Mutating a minibinder against a helix-turn-helix protein

The target was a helix-turn-helix domain-containing protein from Microbacteriaceae.

Target sequence: MSIINPEHPASTRLLDTAEVADILHISERQVARLRQSGKLKCVRITGAAARHTPAQVEAFIAAHSNDA

Starting minibinder: GPNGPYSDETKERLASIAARRAKEEVRGASSIVEKYRIAMRITKEVLRENGYGDSPFYHEDIVEDLAEDVAARVLARLAAEKAAQ

Here is the predicted structure of the unmutated complex.
Amino acid sequence: MSIINPEHPASTRLLDTAEVADILHISERQVARLRQSGKLKCVRITGAAARHTPAQVEAFIAAHSNDA
Amino acid sequence: GPNGPYSDETKERLASIAARRAKEEVRGASSIVEKYRIAMRITKEVLRENGYGDSPFYHEDIVEDLAEDVAARVLARLAAEKAAQ
Repeated sequence: MSIINPEHPASTRLLDTAEVADILHISERQVARLRQSGKLKCVRITGAAARHTPAQVEAFIAAHSNDA
Repeated sequence: GPNGPYSDETKERLASIAARRAKEEVRGASSIVEKYRIAMRITKEVLRENGYGDSPFYHEDIVEDLAEDVAARVLARLAAEKAAQ
């Protein structure tokens, strides 16, 4: 169902590229392209691969595909 | 062009077809993530049925961008219909 607990979004672990790809039903390459274009926000951690919060994934959906 | 090789008219036509199929499932979904997943699944089905994705002339990135754009239009259509009720 929802991958995000709306009551406790900050308590959910960070998501890697593969997890976001699975959630959004897109390729990992497309996740990287969305990140590069700025459409999908990420957590910038020095020395680590880009990660995403569940809230950032939901914000992508809301900003780029209106809530139905 | 700035939206890729497909016209807005083409995207809206595909979104009309996909939205009609997705309406009941999307309205039954409890979260925006689930609604998005339904819209993407049905959009990809509609694209495949209409010949998108098996052309030697299309790059995978272009087809996946089309799917995302059409799926976004699907959700926008359904949200607008709900708001008008």

All structures and outcomes described here were predicted by computation, not measured in experiments.

The first variant, R37L+D65A+K82L, was made from the starting design. Binder Arg37 had hydrogen-bonded to target His25 and the backbone of Asp22 and Ile23. Binder Asp65 had hydrogen-bonded to target Gln30 and formed a salt bridge with Arg33, while binder Lys82 had no steady contact. Predicted affinity fell sharply. No reliable binding pose emerged, plausibly because polar anchors on both helix 2 and helix 3 of the binder were gone.

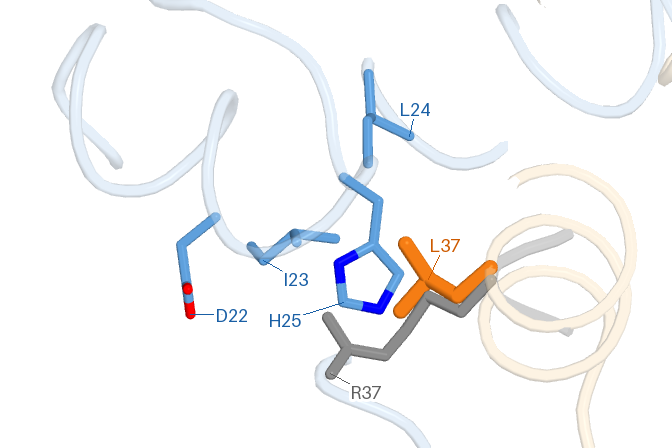
R37L overlaid on the earlier pose, with the old side chain gray, the new one orange, and target Asp22, Ile23, Leu24 and His25 blue. Each close-up shows one of several predicted models, with close polar atoms joined by dashes; the discussion ignores those that don't recur across predictions.

Y36D+R37L+A76P replaced binder Arg37 along with Tyr36, which had rested against target Leu24, Phe60 and Ile61, and binder Ala76, which had grazed target Ser65 and Asn66. Predicted binding was much weaker, again without a dependable pose. A charge facing a hydrophobic patch, lost hydrogen bonds and a proline within a helix could each have contributed.

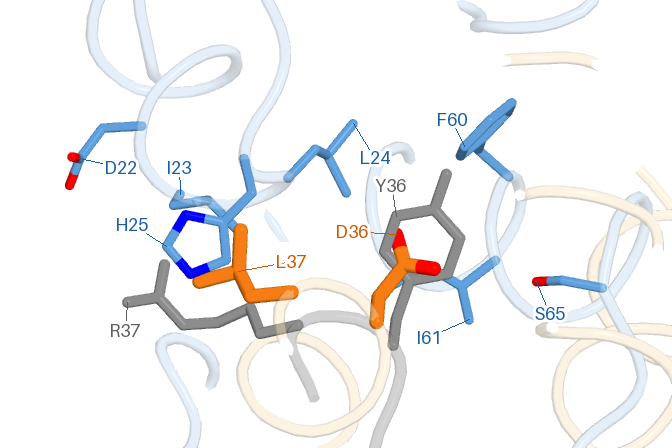
Y36D and R37L overlaid on the earlier pose, near target Ile23, Leu24, His25, Phe60 and Ile61.

In R37A+M40Y+A76Q, binder Arg37 and Ala76 changed together with Met40, which had only brushed target Leu24, His25 and Ile26. The combination was predicted to be severely damaging, and the binder could not be placed reliably. Losing Arg37 was the common thread so far, although none of these variants isolated it.

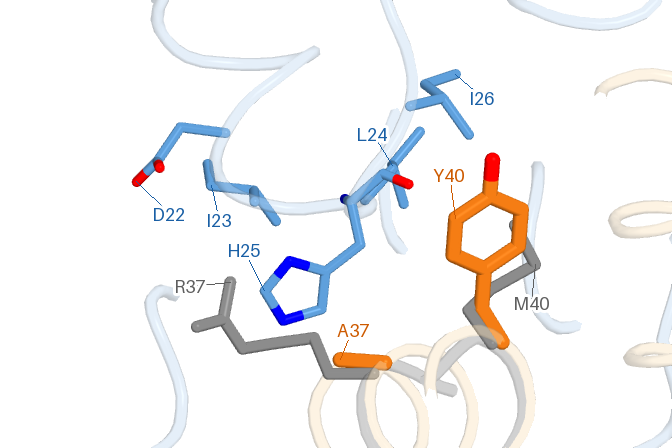
R37A and M40Y overlaid on the earlier pose, beside target Asp22 through Ile26.

E68I altered a helix 3 glutamate that had hydrogen-bonded to target Gln30 and touched Leu34. Predicted affinity rose, and this variant replaced the starting design as the running best. Binder Ile68 lay against target Ile26 and Gln30, suggesting that hydrophobic contact was worth more here than the hydrogen bond. Elsewhere, binder Glu34 reached target Met1 and binder Ala72 met target His64, while binder Tyr36 lost contact with target Phe60.

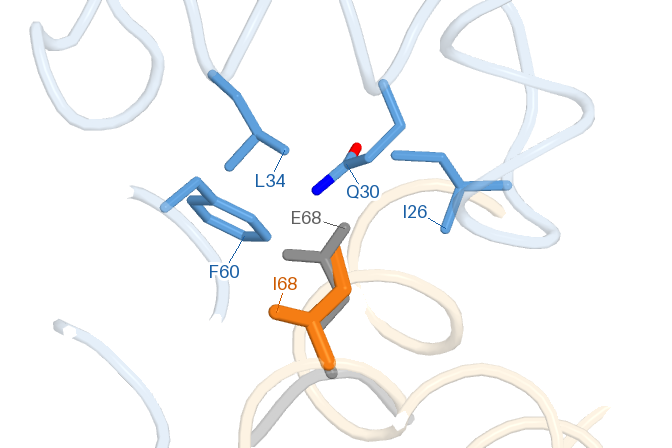
E68I with target Ile26, Gln30, Leu34 and Phe60.

V33F+I68L+R73K changed the new Ile68, the binder's Arg73, which had no steady partner, and its Val33, which had sat against target Ile3, Glu58 and Ile61. Predicted binding was far weaker. Binder Phe33 spread toward target Ile4, Ile23, Pro54 and Val57, and binder Leu68 added target Leu34, but neighboring contacts with target Met1 and Ala62 disappeared. The ring may have been too bulky, though its effect could not be separated from the others.

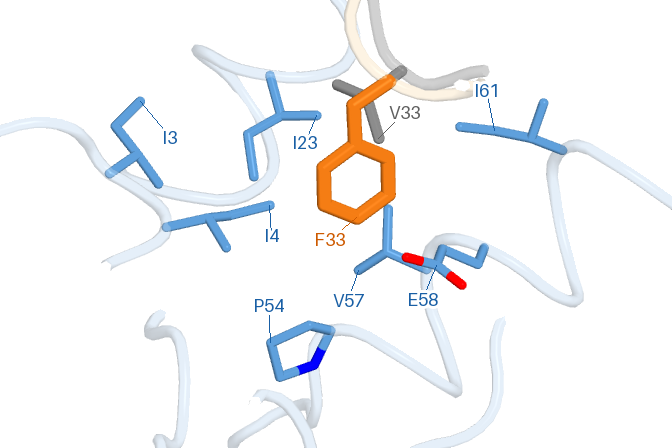
V33F among target Ile3, Ile4, Ile23, Pro54, Val57, Glu58 and Ile61.

M40R put arginine in place of a helix 2 methionine that, in the running best, leaned on target His25. Predicted affinity fell steeply. With no trustworthy pose, there were no contacts to explain why.

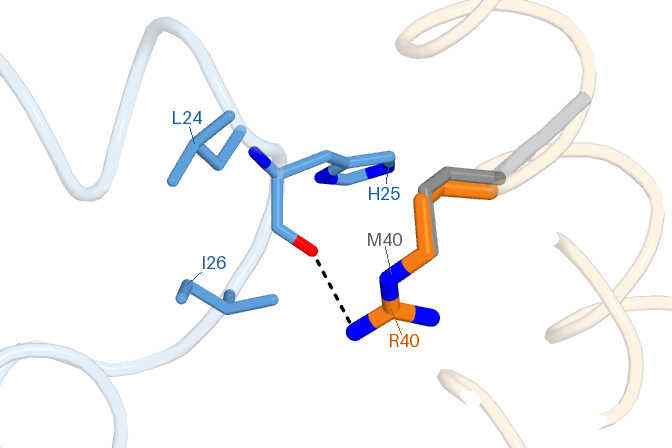
M40R beside target Leu24, His25 and Ile26.

V33N exchanged the binder valine facing target Ile3, Glu58 and Ile61 for asparagine. This was predicted to be highly damaging and left the pose uncertain. A strongly polar amide, lacking valine's branched shape next to the backbone, probably suited this largely hydrophobic surface poorly.

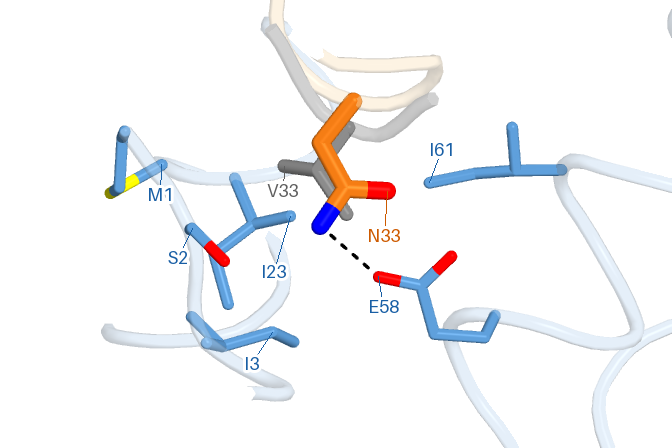
V33N near target Ile3, Ile23, Glu58 and Ile61.

E34M replaced the binder glutamate that had touched target Met1 and hydrogen-bonded to its backbone. The mutation was predicted to be tolerated, with about the same affinity, and was not carried forward. Binder Met34 found no steady partner, so the link to the target's N-terminus apparently mattered little.

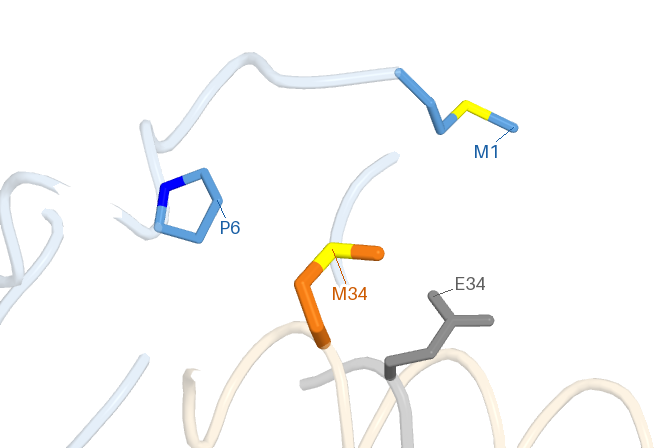
E34M with target Met1 and Pro6.

I32F enlarged a helix 2 residue nestled against target Glu58, Ile61 and Ala62. Predicted binding became much weaker. Phenylalanine touched the same residues, and binder Arg37 lost a contact with target Met1, which hardly explained so large a change. The site may have preferred isoleucine's compact shape to a flat ring.

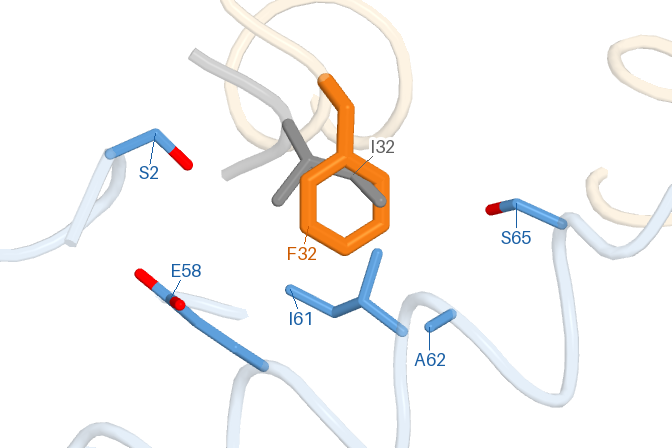
I32F with target Glu58, Ile61, Ala62 and Ser65.

R37E reversed the charge of the binder arginine that had bonded to the backbone of target Asp22 and Ile23 and lain against Met1 and His25. Predicted affinity fell greatly, and no convincing pose remained. This time position 37 was tested alone. Arginine can donate hydrogen bonds to backbone carbonyls, whereas glutamate cannot and might also have been repelled by target Asp22.

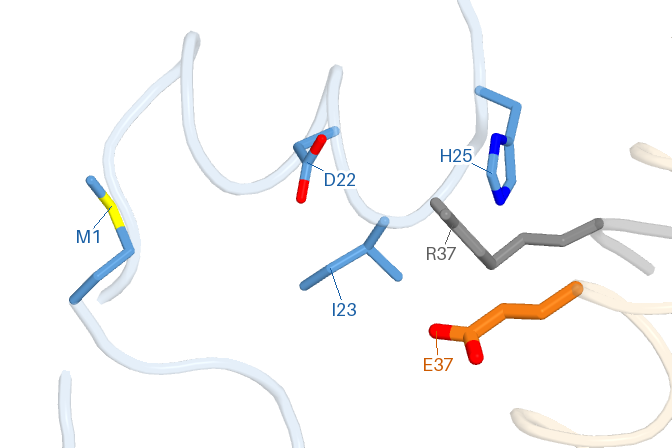
R37E near target Met1, Asp22, Ile23 and His25.

R73I changed a helix 3 arginine that had no lasting contact with the target. Predicted binding was weaker. Isoleucine made no steady contact either, and binder Val33 lost touch with target Ile3. The contacts offered no direct explanation.

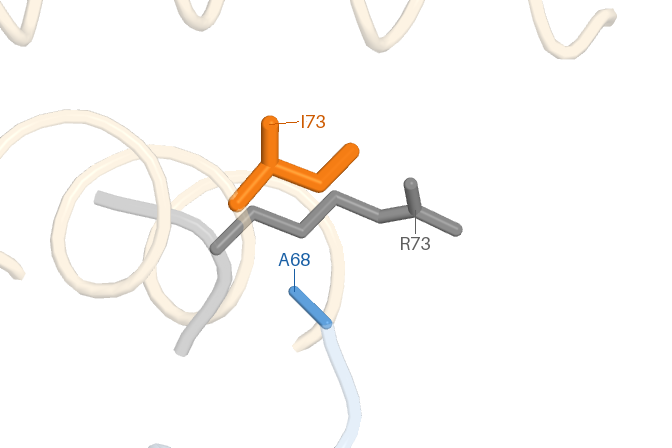
R73I with target Ala68.

A72Q lengthened a small helix 3 residue that had rested on target His64. It was predicted to be advantageous and joined E68I in the running best. Binder Gln72 kept that contact and hydrogen-bonded to the backbone of target Phe60 and Ala63, although binder Ile32 lost target Ala62. The longer side chain probably reached surface that alanine had left unused.

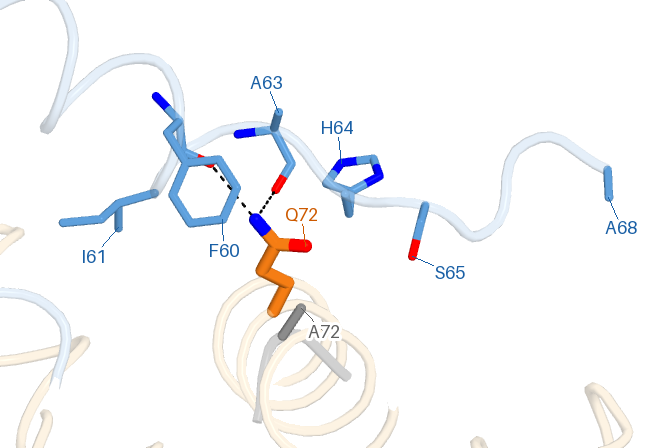
A72Q with target Phe60, Ile61, Ala63 and His64.

M40R was then made in this new background, where binder Met40 only skimmed target Leu24, His25 and Ile26. Predicted affinity was essentially unchanged, and methionine stayed. Binder Arg40 bonded to the backbone of target His25 and touched Ile26, and binder Asp69 gained a hydrogen bond to target His64. However, binder Lys44 and Glu64 lost their bonds to target His25 and Ser27, respectively, so gains and losses may have cancelled. The contrast with the earlier M40R showed that a prediction need not transfer between backgrounds.

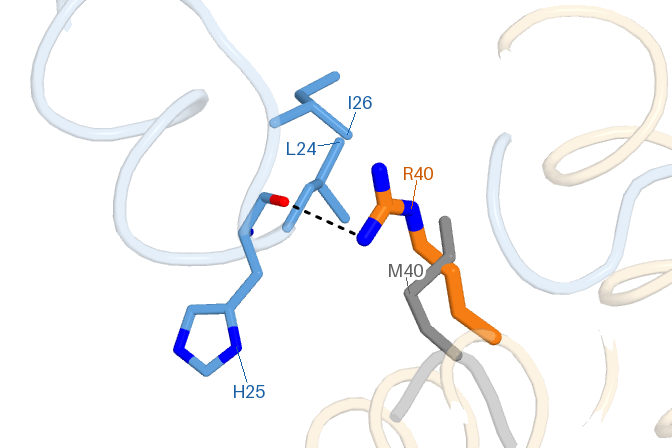
M40R next to target Leu24, His25 and Ile26.

S31Y+R37F+D61F introduced aromatic rings at binder Ser31, a loop residue without steady contacts; at Arg37, bonded to target Asp22, Ile23 and His25; and at binder Asp61, salt-bridged to target Arg29 and Arg33. The set was predicted to be very damaging. No credible pose was found, likely because phenylalanine could supply neither hydrogen bonds nor salt bridges, though the individual effects were unresolved.

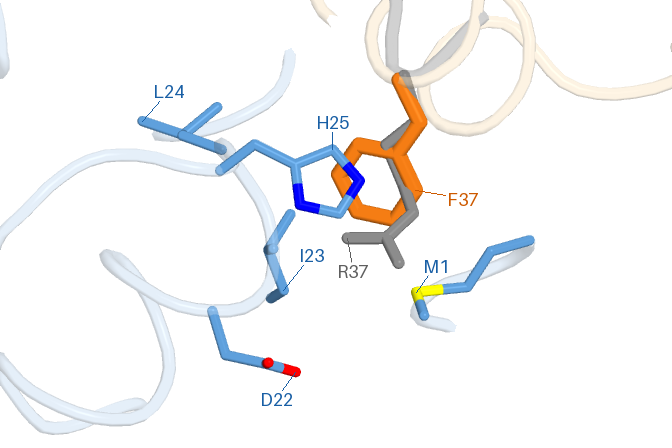
R37F overlaid on the earlier pose, near target Asp22, Ile23, Leu24 and His25.

Y6V+V33T+Q72L changed the binder's Tyr6, in a loop without steady target contact; its Val33, by now only grazing target Ile23, Glu58 and Ile61; and its Gln72, bonded to the backbone of target Phe60 and Ala63. Predicted binding was stronger, and all three mutations entered the running best. Binder Leu72 traded those bonds for packing against target Ile61, His64 and Ser65. Binder Thr33 kept a light touch and a valine-like shape, Val6 remained uninvolved, and Tyr36 gained a hydrogen bond to the backbone of target Leu24. Leucine's packing was a plausible cause, but was not tested alone.

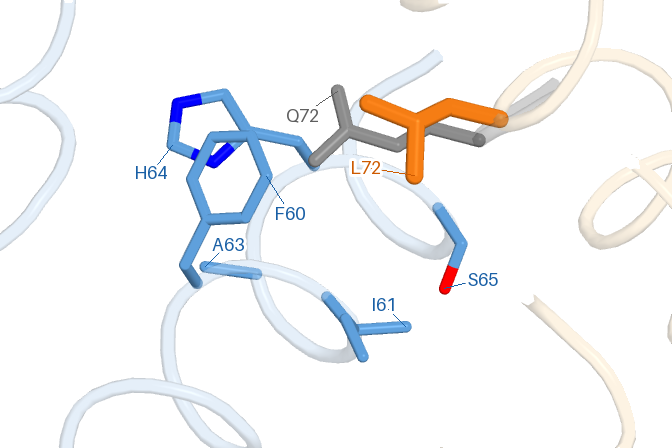
Q72L with target Phe60, Ile61, Ala63, His64 and Ser65.

Y36F+K44M+D65S came next. Binder Tyr36 had contacted target Leu24 and Ile61, binder Lys44 had bonded to the backbone of target His25, and binder Asp65 had engaged target Gln30 and Arg33. Predicted affinity rose, making this the running best. Binder Phe36 kept the ring's packing without the hydrogen bond, Met44 had no steady contact, and binder Ser65 kept the bond to target Gln30 without the salt bridge. Binder Thr33 settled against target Ile23 and Ile61, while binder Arg37 gained target Leu24 and lost Asp22. Closer packing may have outweighed the lost polar contacts, with no single mutation clearly responsible.

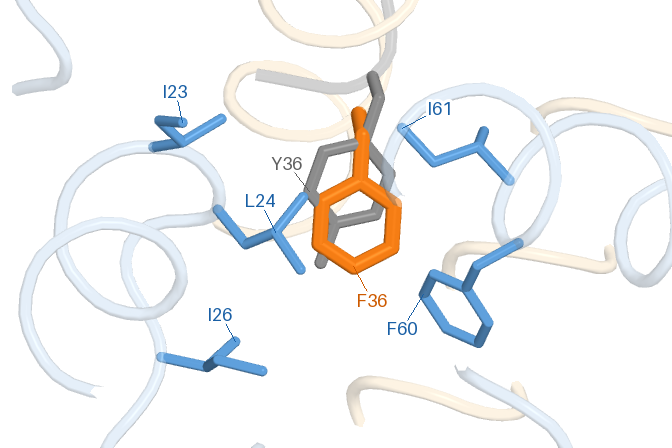
Y36F among target Ile23, Leu24, Ile26, Phe60 and Ile61.

T33M+D61S+I68F replaced binder Thr33, against target Ile23 and Ile61; binder Asp61, bonded to target Gln30 and Arg33; and binder Ile68, against target Ile26 and Gln30. Predicted binding was far weaker. Binder Met33 extended to target Pro54, Val57 and Glu58, and binder Phe68 reached target Leu24 and Phe60. Binder Ser61 had no steady partner, and Arg37 lost its hold on target Ile23, Leu24 and His25. The larger side chains may have displaced that anchor, compounding the loss of the salt bridge.

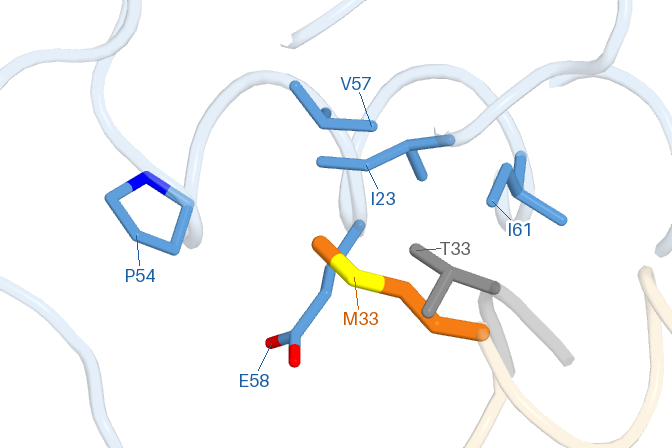
T33M with target Ile23, Pro54, Val57, Glu58 and Ile61.

The best design overall carried Y6V+V33T+Y36F+K44M+D65S+E68I+A72L. Its predicted binding was far stronger than that of the starting design, and its interface was modelled with confidence.

Final sequence: GPNGPVSDETKERLASIAARRAKEEVRGASSITEKFRIAMRITMEVLRENGYGDSPFYHEDIVESLAIDVALRVLARLAAEKAAQ

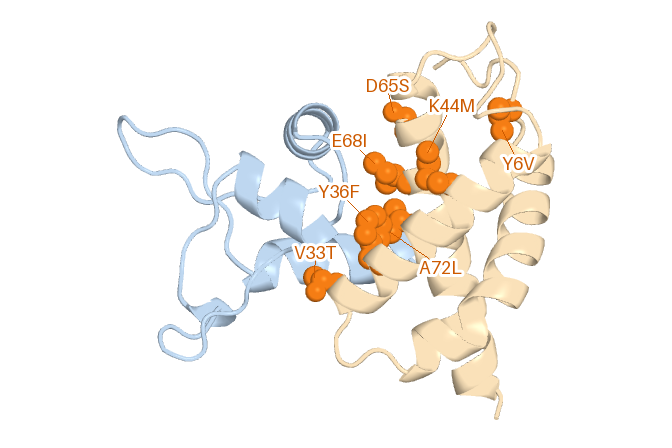
The final complex, with the target pale blue, the binder pale orange, and side chains that differ from the start as orange spheres.

Against this target, the predictions favored well-fitted hydrophobic side chains alongside polar anchors. Binder Ile32, Phe36 and Leu72 gathered around target Ile61, binder Ile68 covered target Ile26, and binder position 33 suited a small, branched valine or threonine. Binder Arg37 held the backbone of target Ile23, and every variant lacking it had much weaker predicted binding. On helix 3, the best design paired binder Asp61 with target Arg33, binder Glu64 with target Ser27, and binder Ser65 with target Gln30, though none of these was tested alone. The predictions argued against replacing binder Arg37, placing phenylalanine at 32 or placing asparagine at 33. Less certainly, since the evidence came from combined mutations, they also disfavored bulk at 33 and the loss of Asp61.